Designing a minibinder against a PTS dihydroxyacetone transporter

The target is a PTS dihydroxyacetone transporter from Bacillales, or possibly one domain of it.

Target sequence: MESMELASFQIISTVGGARSKITEALQCARQRNFTEAYQKIDEANEFLKEGHKNHVDLIQKEADGQEIPFSMLFMHAEDQFMSVYLLRDIAYEMIAMWKEIK

Starting binder sequence: SMMELYFSLIRQAYGEIYEELLIVAEELRKRMSGKEAKTIDEQIAAVDKLLNADEPDKIKITAALRKLHRSLRKIAKQ

A model of the two together, with the target as the first chain:
């Protein structure tokens, strides 16, 4: 049971890193530093890949017959993933938009 | 309660996306027609209402955020 919470904390941490990089990318784009903005998105994608890998490991344990207990922390980790994927998808479009503004 | 914590975390996570879209909306204000500004304001109000609901629904919030994003993208491209 503690391993589920540890895994959830690890997922939240890597998703948090991705969110921070996307926020930085948007700040760079607002300042018209577009090369750096895309570099920040690339860094965010590496964080998301790490978080996804941890998430897939939990899914594999369930498929192998291990019990995966429900917890509010795990639900929070799932919601963080969904919100950051949405933010990243929108961020690509927002960077393109800043390029077009003036 | 645990449900109140869960709802608070939904507001926090999706609220961050909303804040970024508000920054974009303010930057694009000079390019909006009166009709476009009214549409954006209505879409902002819709997101705000969903985020402040007692039991925020992440599916409805996501849909409202994507709608606002699509509208802002159209304005940016004109």
């Amino acid at each position: 049971m503690e391993s589920m919470e540890l895994a959830s904390f690890q997922i939240i941490s890597t998703v948090g890193g991705a969110r921070s990089k996307i926020t930085e990318a948007l700040q760079c784009a607002r300042q018209r530093n577009f090369t750096e903005a895309y570099q920040k998105i690339d860094e965010a994608n590496e964080f998301l890949k790490e978080g996804h890998k941890n998430h897939v490991d939990l899914i594999q344990k369930e498929a192998d017959g291990q019990e995966i207990p429900f917890s509010m922390l795990f639900m929070h980790a799932e919601d963080q993933f969904m919100s950051v994927y949405l933010l990243r998808d929108i961020a690509y479009e927002m960077i393109a938009m800043w390029k077009e503004i003036k | 309660s645990m449900m109140e914590l869960y709802f608070s975390l939904i507001r926090q996570a999706y609220g961050e996306i909303y804040e970024e879209l508000l920054i974009v909306a303010e930057e694009l204000r000079k390019r909006m027609s009166g009709k476009e500004a009214k549409t954006i304001d209505e879409q902002i109000a819709a997101v705000d209402k969903l985020l402040n609901a007692d039991e925020p629904d992440k599916i409805k919030i996501t849909a409202a955020l994507r709608k606002l994003h699509r509208s802002l993208r159209k304005i940016a491209k004109q």

All structures and effects here come from comparing computer predictions of the complex, and none is measured.

What does A13L+I23L do in the binder's first helix?

Result: The variant is predicted to be neutral. Binder A13 only grazes target R19, Q80 and S83, whereas the larger leucine rests against R19 and S83. Position 23 leans on target R30 with either side chain. The added contact brings no clear gain, so the starting design remains the parent sequence.

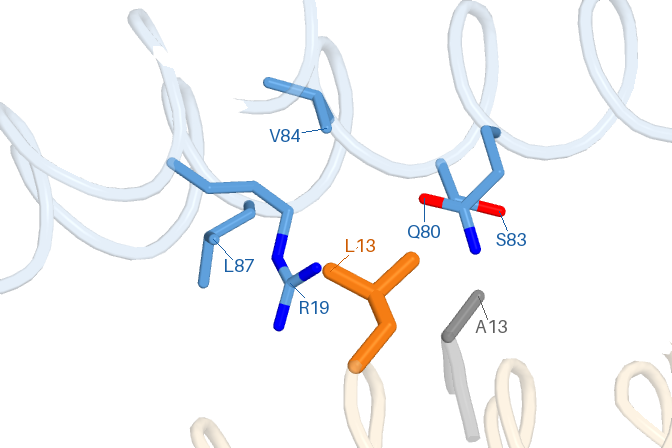
A13L is shown near target R19, Q80 and S83, with the old side chain gray, the new one orange and target residues blue. Only one of the repeated predictions is pictured each time, with dashes for its possible hydrogen bonds; some don't hold up in repeat predictions, and the text doesn't count them.

How does A76H, in the binder's third helix, fare?

Result: This mutation is also predicted to be neutral and is not kept. Histidine retains alanine's contact with target M97 and adds a hydrogen bond to target E100. Elsewhere, binder L21 gains target I90 while binder L28 loses target I101, so the changes may cancel.

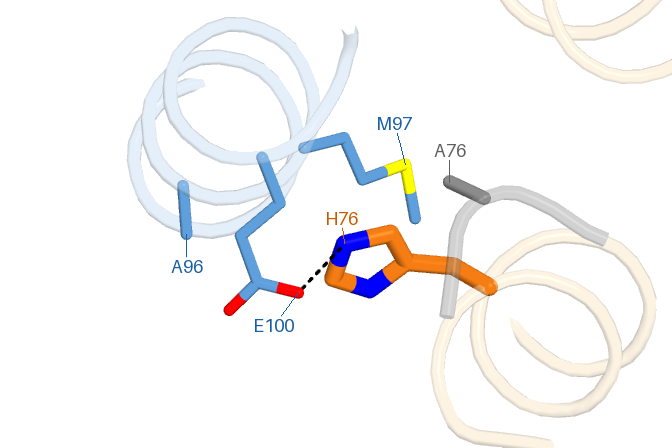
A76H is shown beside target A96, M97 and E100.

What follows from L28H in the first helix?

Result: The predicted effect is strongly negative, and leucine stays. Binder L28 lies against target I101, a pairing of two hydrophobic side chains. The variant cannot be placed reliably on the target, so its contacts are unknown, but polar histidine is plausibly a poor partner for isoleucine.

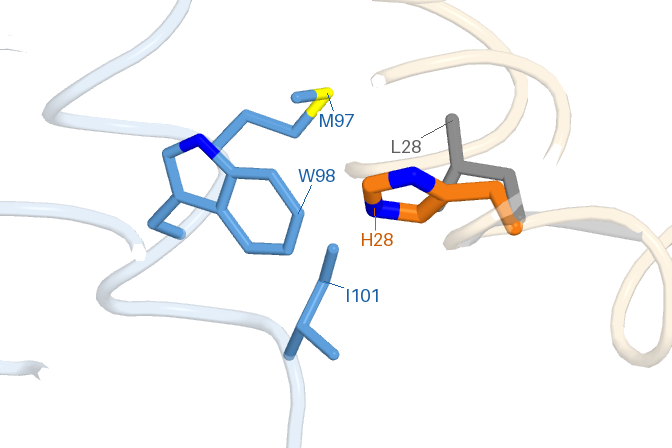
L28H is overlaid on the parent's pose near target M97, W98 and I101.

What happens when Y6F+E16D+R73W changes the first and third helices together?

Result: The combination is predicted to be beneficial and becomes the parent sequence. Without its hydroxyl, residue 6 gives up a hydrogen bond to target D79 and moves from target M72, M75 and D79 to L73 and H76. Binder D16 keeps the salt bridge to target R19. Position 73 trades a salt bridge with target E93 for contact with target A96 and M97. That nonpolar patch may suit tryptophan, though no single mutation can be credited.

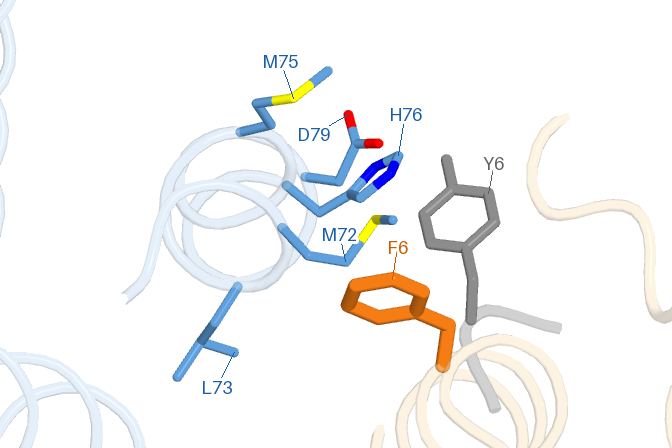
Y6F is shown among target M72, L73, M75, H76 and D79.

Does F6L+A76G change the picture?

Result: The predicted effect is neutral, leaving the parent sequence in place. The binder shifts, and L6 meets target M72 instead of L73 and H76. Glycine at 76, like alanine, only brushes the target. In this pairing, an aromatic ring at position 6 appears dispensable.

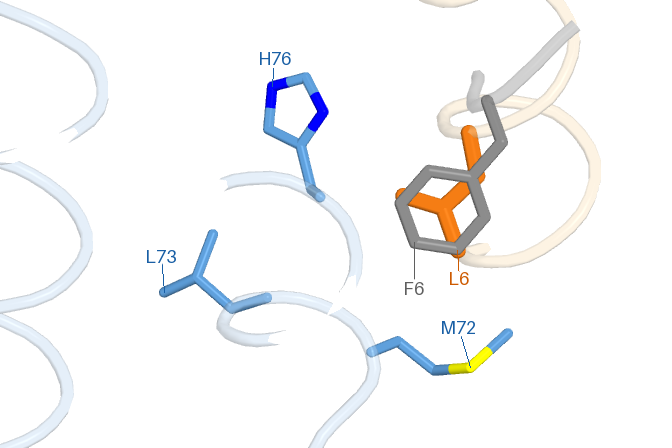
F6L is shown with target M72, L73 and H76.

What is the effect of M2D, near the binder's amino terminus?

Result: It is predicted to be beneficial and joins the parent sequence. Aspartate touches target M72 just as methionine does, so the local contact does not explain the gain. Farther along, binder E20 acquires packing and a hydrogen bond with target W98, while binder E27 eases away from target I101. Aspartate often stabilizes the start of a helix, which could contribute.

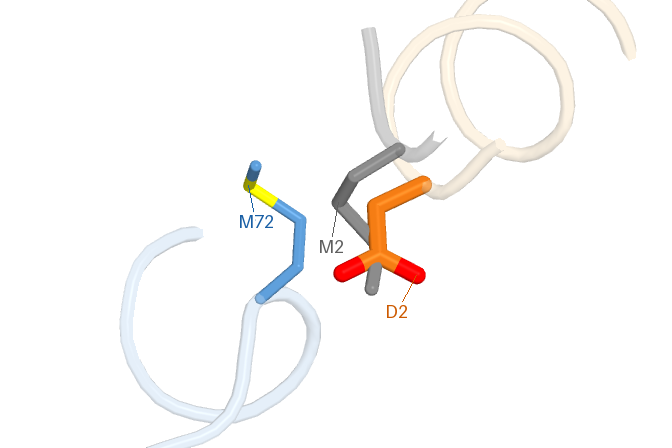
M2D is shown next to target M72.

What comes of shortening a first-helix side chain with E27D?

Result: The mutation is predicted to be strongly deleterious and is discarded. Binder E27 lightly contacts target W98 and I101, but aspartate reaches only W98. The hydrogen bond from binder E20 to target W98 also disappears. Since the charge is unchanged, reach may matter, although these modest differences only partly explain so large an effect.

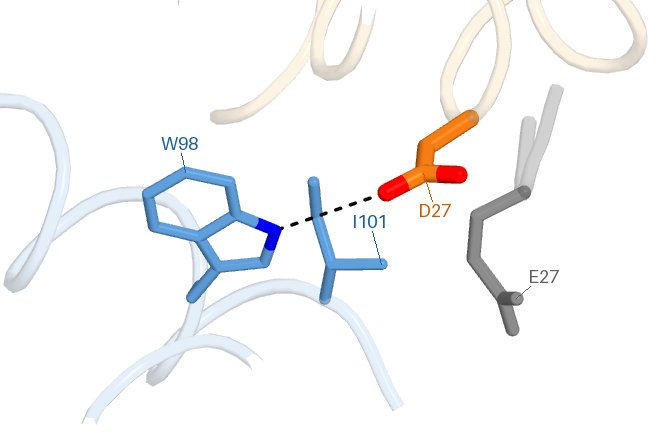
E27D is shown with target W98 and I101.

How does the binder respond when D16S+E20R replaces two acidic residues in the first helix?

Result: The predicted effect is strongly negative, so both acids stay. In the parent sequence, D16 hydrogen-bonds to target T23, while E20 forms a salt bridge with target R30 and contacts target L26, M94 and W98. No dependable arrangement emerges for the variant. Repulsion between the new arginine and target R30 is a reasonable guess, but D16S may share the blame.

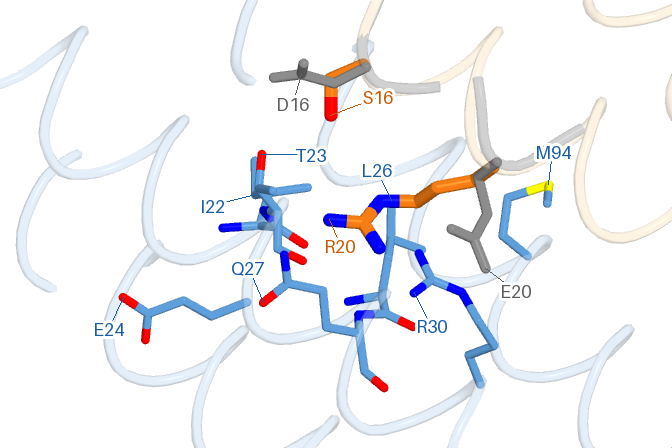
D16S+E20R is overlaid on the parent's pose near target T23, L26, R30 and M94.

What about F6R+V24L, at widely separated points on the first helix?

Result: This pair is predicted to be strongly beneficial and is carried forward. Where F6 now rests only on target D79, R6 forms a salt bridge with it and also lies along target M72 and M75. Residue 24 keeps target M97 and W98 and exchanges I101 for M94. Binder I10 gains contact with target D79, and binder Y14 gains a hydrogen bond to the backbone of target S83. Arginine's long stem and charged tip seem suited to methionines beside an acid, and leucine to a hydrophobic patch, but their shares of the gain are unresolved.

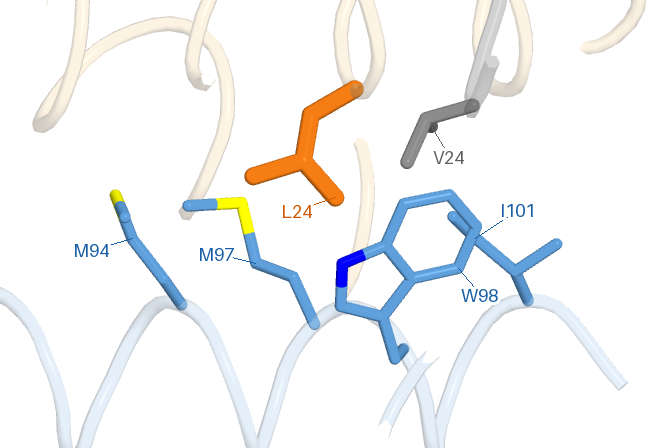
V24L is shown against target M94, M97, W98 and I101.

What does T62K do in the third helix?

Result: A strongly negative effect is predicted, and threonine is retained. Both side chains contact target L86, but with lysine, binder I10 loses target D79, and target S83 loses its hydrogen bond from binder Y14 and its contact with binder I17. A long, charged residue here may push the neighboring helix out of position.

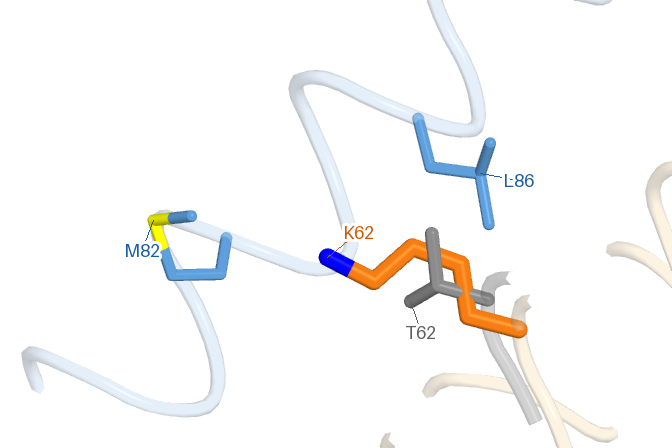
T62K is shown beside target M82 and L86.

How does R6Q+Y14L compare with the parent sequence?

Result: It is predicted to be strongly deleterious and is dropped, with no trustworthy placement on the target. Glutamine cannot reproduce the salt bridge to target D79. Leucine lacks the ring and hydroxyl with which Y14 covers target S83 and L86 and bonds to the S83 backbone. Either loss could be responsible.

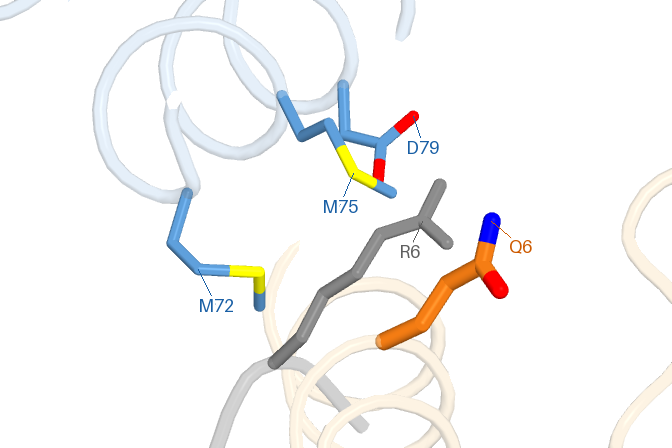
R6Q is shown with target M72, M75 and D79.

What is the outcome of L5E+L9G+R31K, spread along the first helix?

Result: The three together are predicted to be neutral, and the parent sequence stands. Position 5 has no lasting target contact in either form. Position 9 trades packing on target H76 for a backbone hydrogen bond to target Q80. Lysine at 31 loses arginine's hydrogen bonds to the backbone of target E100 and I101, suggesting that these are dispensable or compensated.

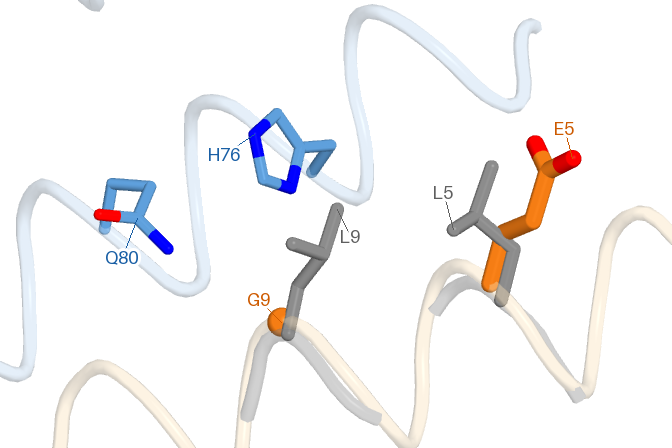
L5E+L9G is shown with target H76 and Q80.

Where does Y14W+E20I+R31I, which makes the first helix more hydrophobic, lead?

Result: The predicted effect is negative, and the variant is set aside. Tryptophan spreads over target D79, M82 and S83 but lacks tyrosine's hydrogen bond. Binder I20 touches target L26 and M94 without the salt bridge to target R30, and binder I31 makes no persistent contact. Binder I23 and L24 also lose target W98. The cost cannot be assigned to one mutation.

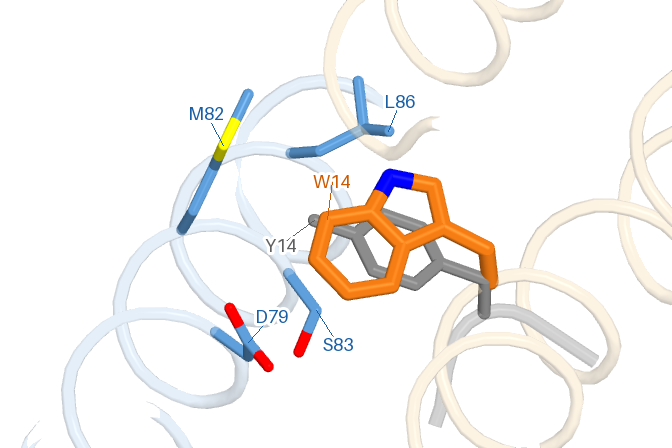
Y14W is shown near target D79, M82, S83 and L86.

What happens with I10K+Y14F+E27D?

Result: The variant is predicted to be strongly deleterious and is not adopted. Its position on the target is too uncertain for contacts to be read. In the parent sequence, I10 rests on target D79, Y14 bonds to the backbone of target S83, and E27 lies against target W98 and I101. E27D is a suspect because it is deleterious alone in an earlier parent, though the new charge at 10 and the missing hydroxyl at 14 may contribute.

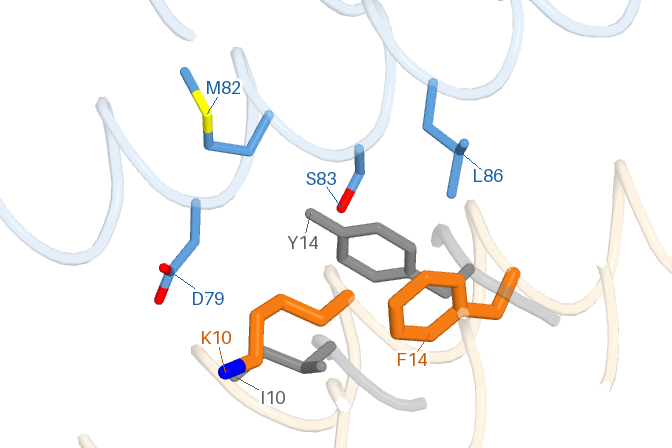
I10K+Y14F is shown with target D79, M82, S83 and L86.

What does exchanging one positive residue for another with R6K do?

Result: The predicted effect is strongly negative, so arginine remains. Lysine preserves the salt bridge to target D79 but loses target M72 and M75. The hydrogen bond from binder Y14 also goes, as do contacts made by binder I10 and L65. Charge alone is apparently insufficient, and arginine's packing probably matters too.

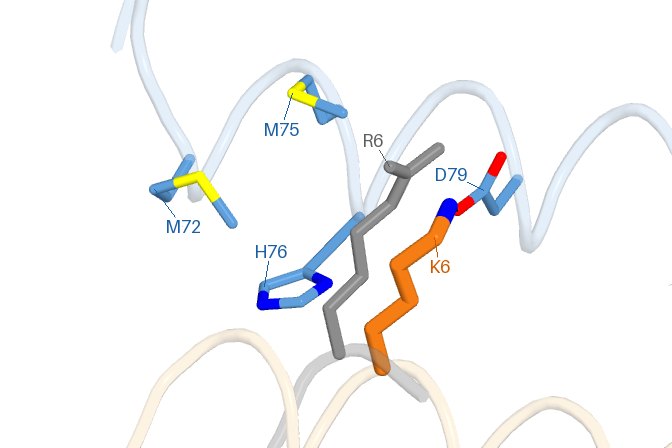
R6K is shown among target M72, M75, H76 and D79.

How does removing a charge with E20Q affect the binder?

Result: The mutation is predicted to be neutral, and the parent sequence is unchanged. Glutamine stays against target L26 while giving up the salt bridge to target R30. That bridge therefore seems optional, and its loss alone is unlikely to explain the variants containing E20R or E20I.

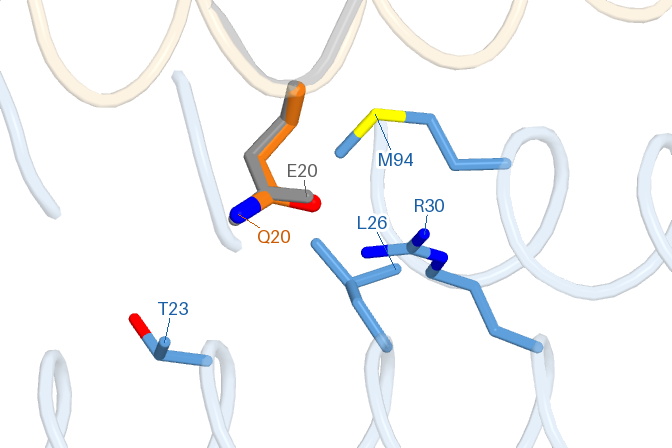
E20Q is shown beside target T23, L26, R30 and M94.

The best design overall carries M2D+Y6R+E16D+V24L+R73W. Its predicted advantage over the start is large, and its interface is modelled with confidence.

Final binder sequence: SDMELRFSLIRQAYGDIYEELLILAEELRKRMSGKEAKTIDEQIAAVDKLLNADEPDKIKITAALRKLHRSLWKIAKQ

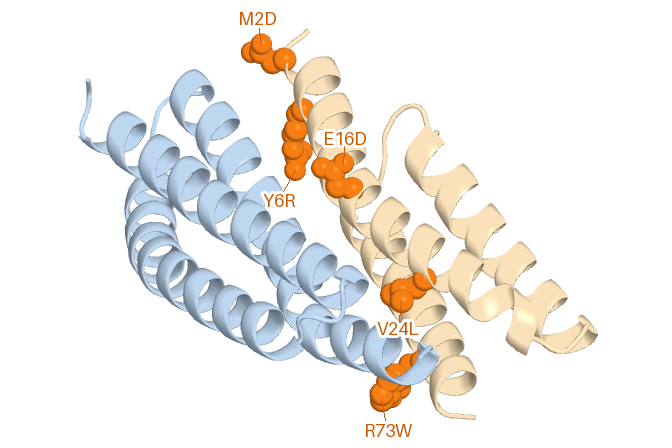
The final complex is shown with the target pale blue, the binder pale orange and side chains that differ from the start as orange spheres.

The predictions favor a binder that lays its first and third helices along the target's hydrophobic surface and pairs with the charges beside it. On the first helix, they favor aspartate at 2 and arginine at 6, which engages target M72, M75 and D79 together. Tyrosine at 14 appears to suit target S83, although it is only ever replaced alongside other mutations. Hydrophobic residues at 17, 21, 24 and 28 cover the target from L86 to I101, glutamate at 27 reaches target W98 and I101, and position 20 accepts glutamate or glutamine. On the third helix, the favored design sets K58 against target D79, T62 against target L86, H69 against target I90 and E93, and W73 against target A96 and M97.

The predictions disfavor lysine at binder positions 6 and 62, aspartate at 27, histidine at 28 and, less certainly, arginine at 20 facing target R30. Keeping a charge is no guarantee against this target, where a side chain's length and shape also appear to count.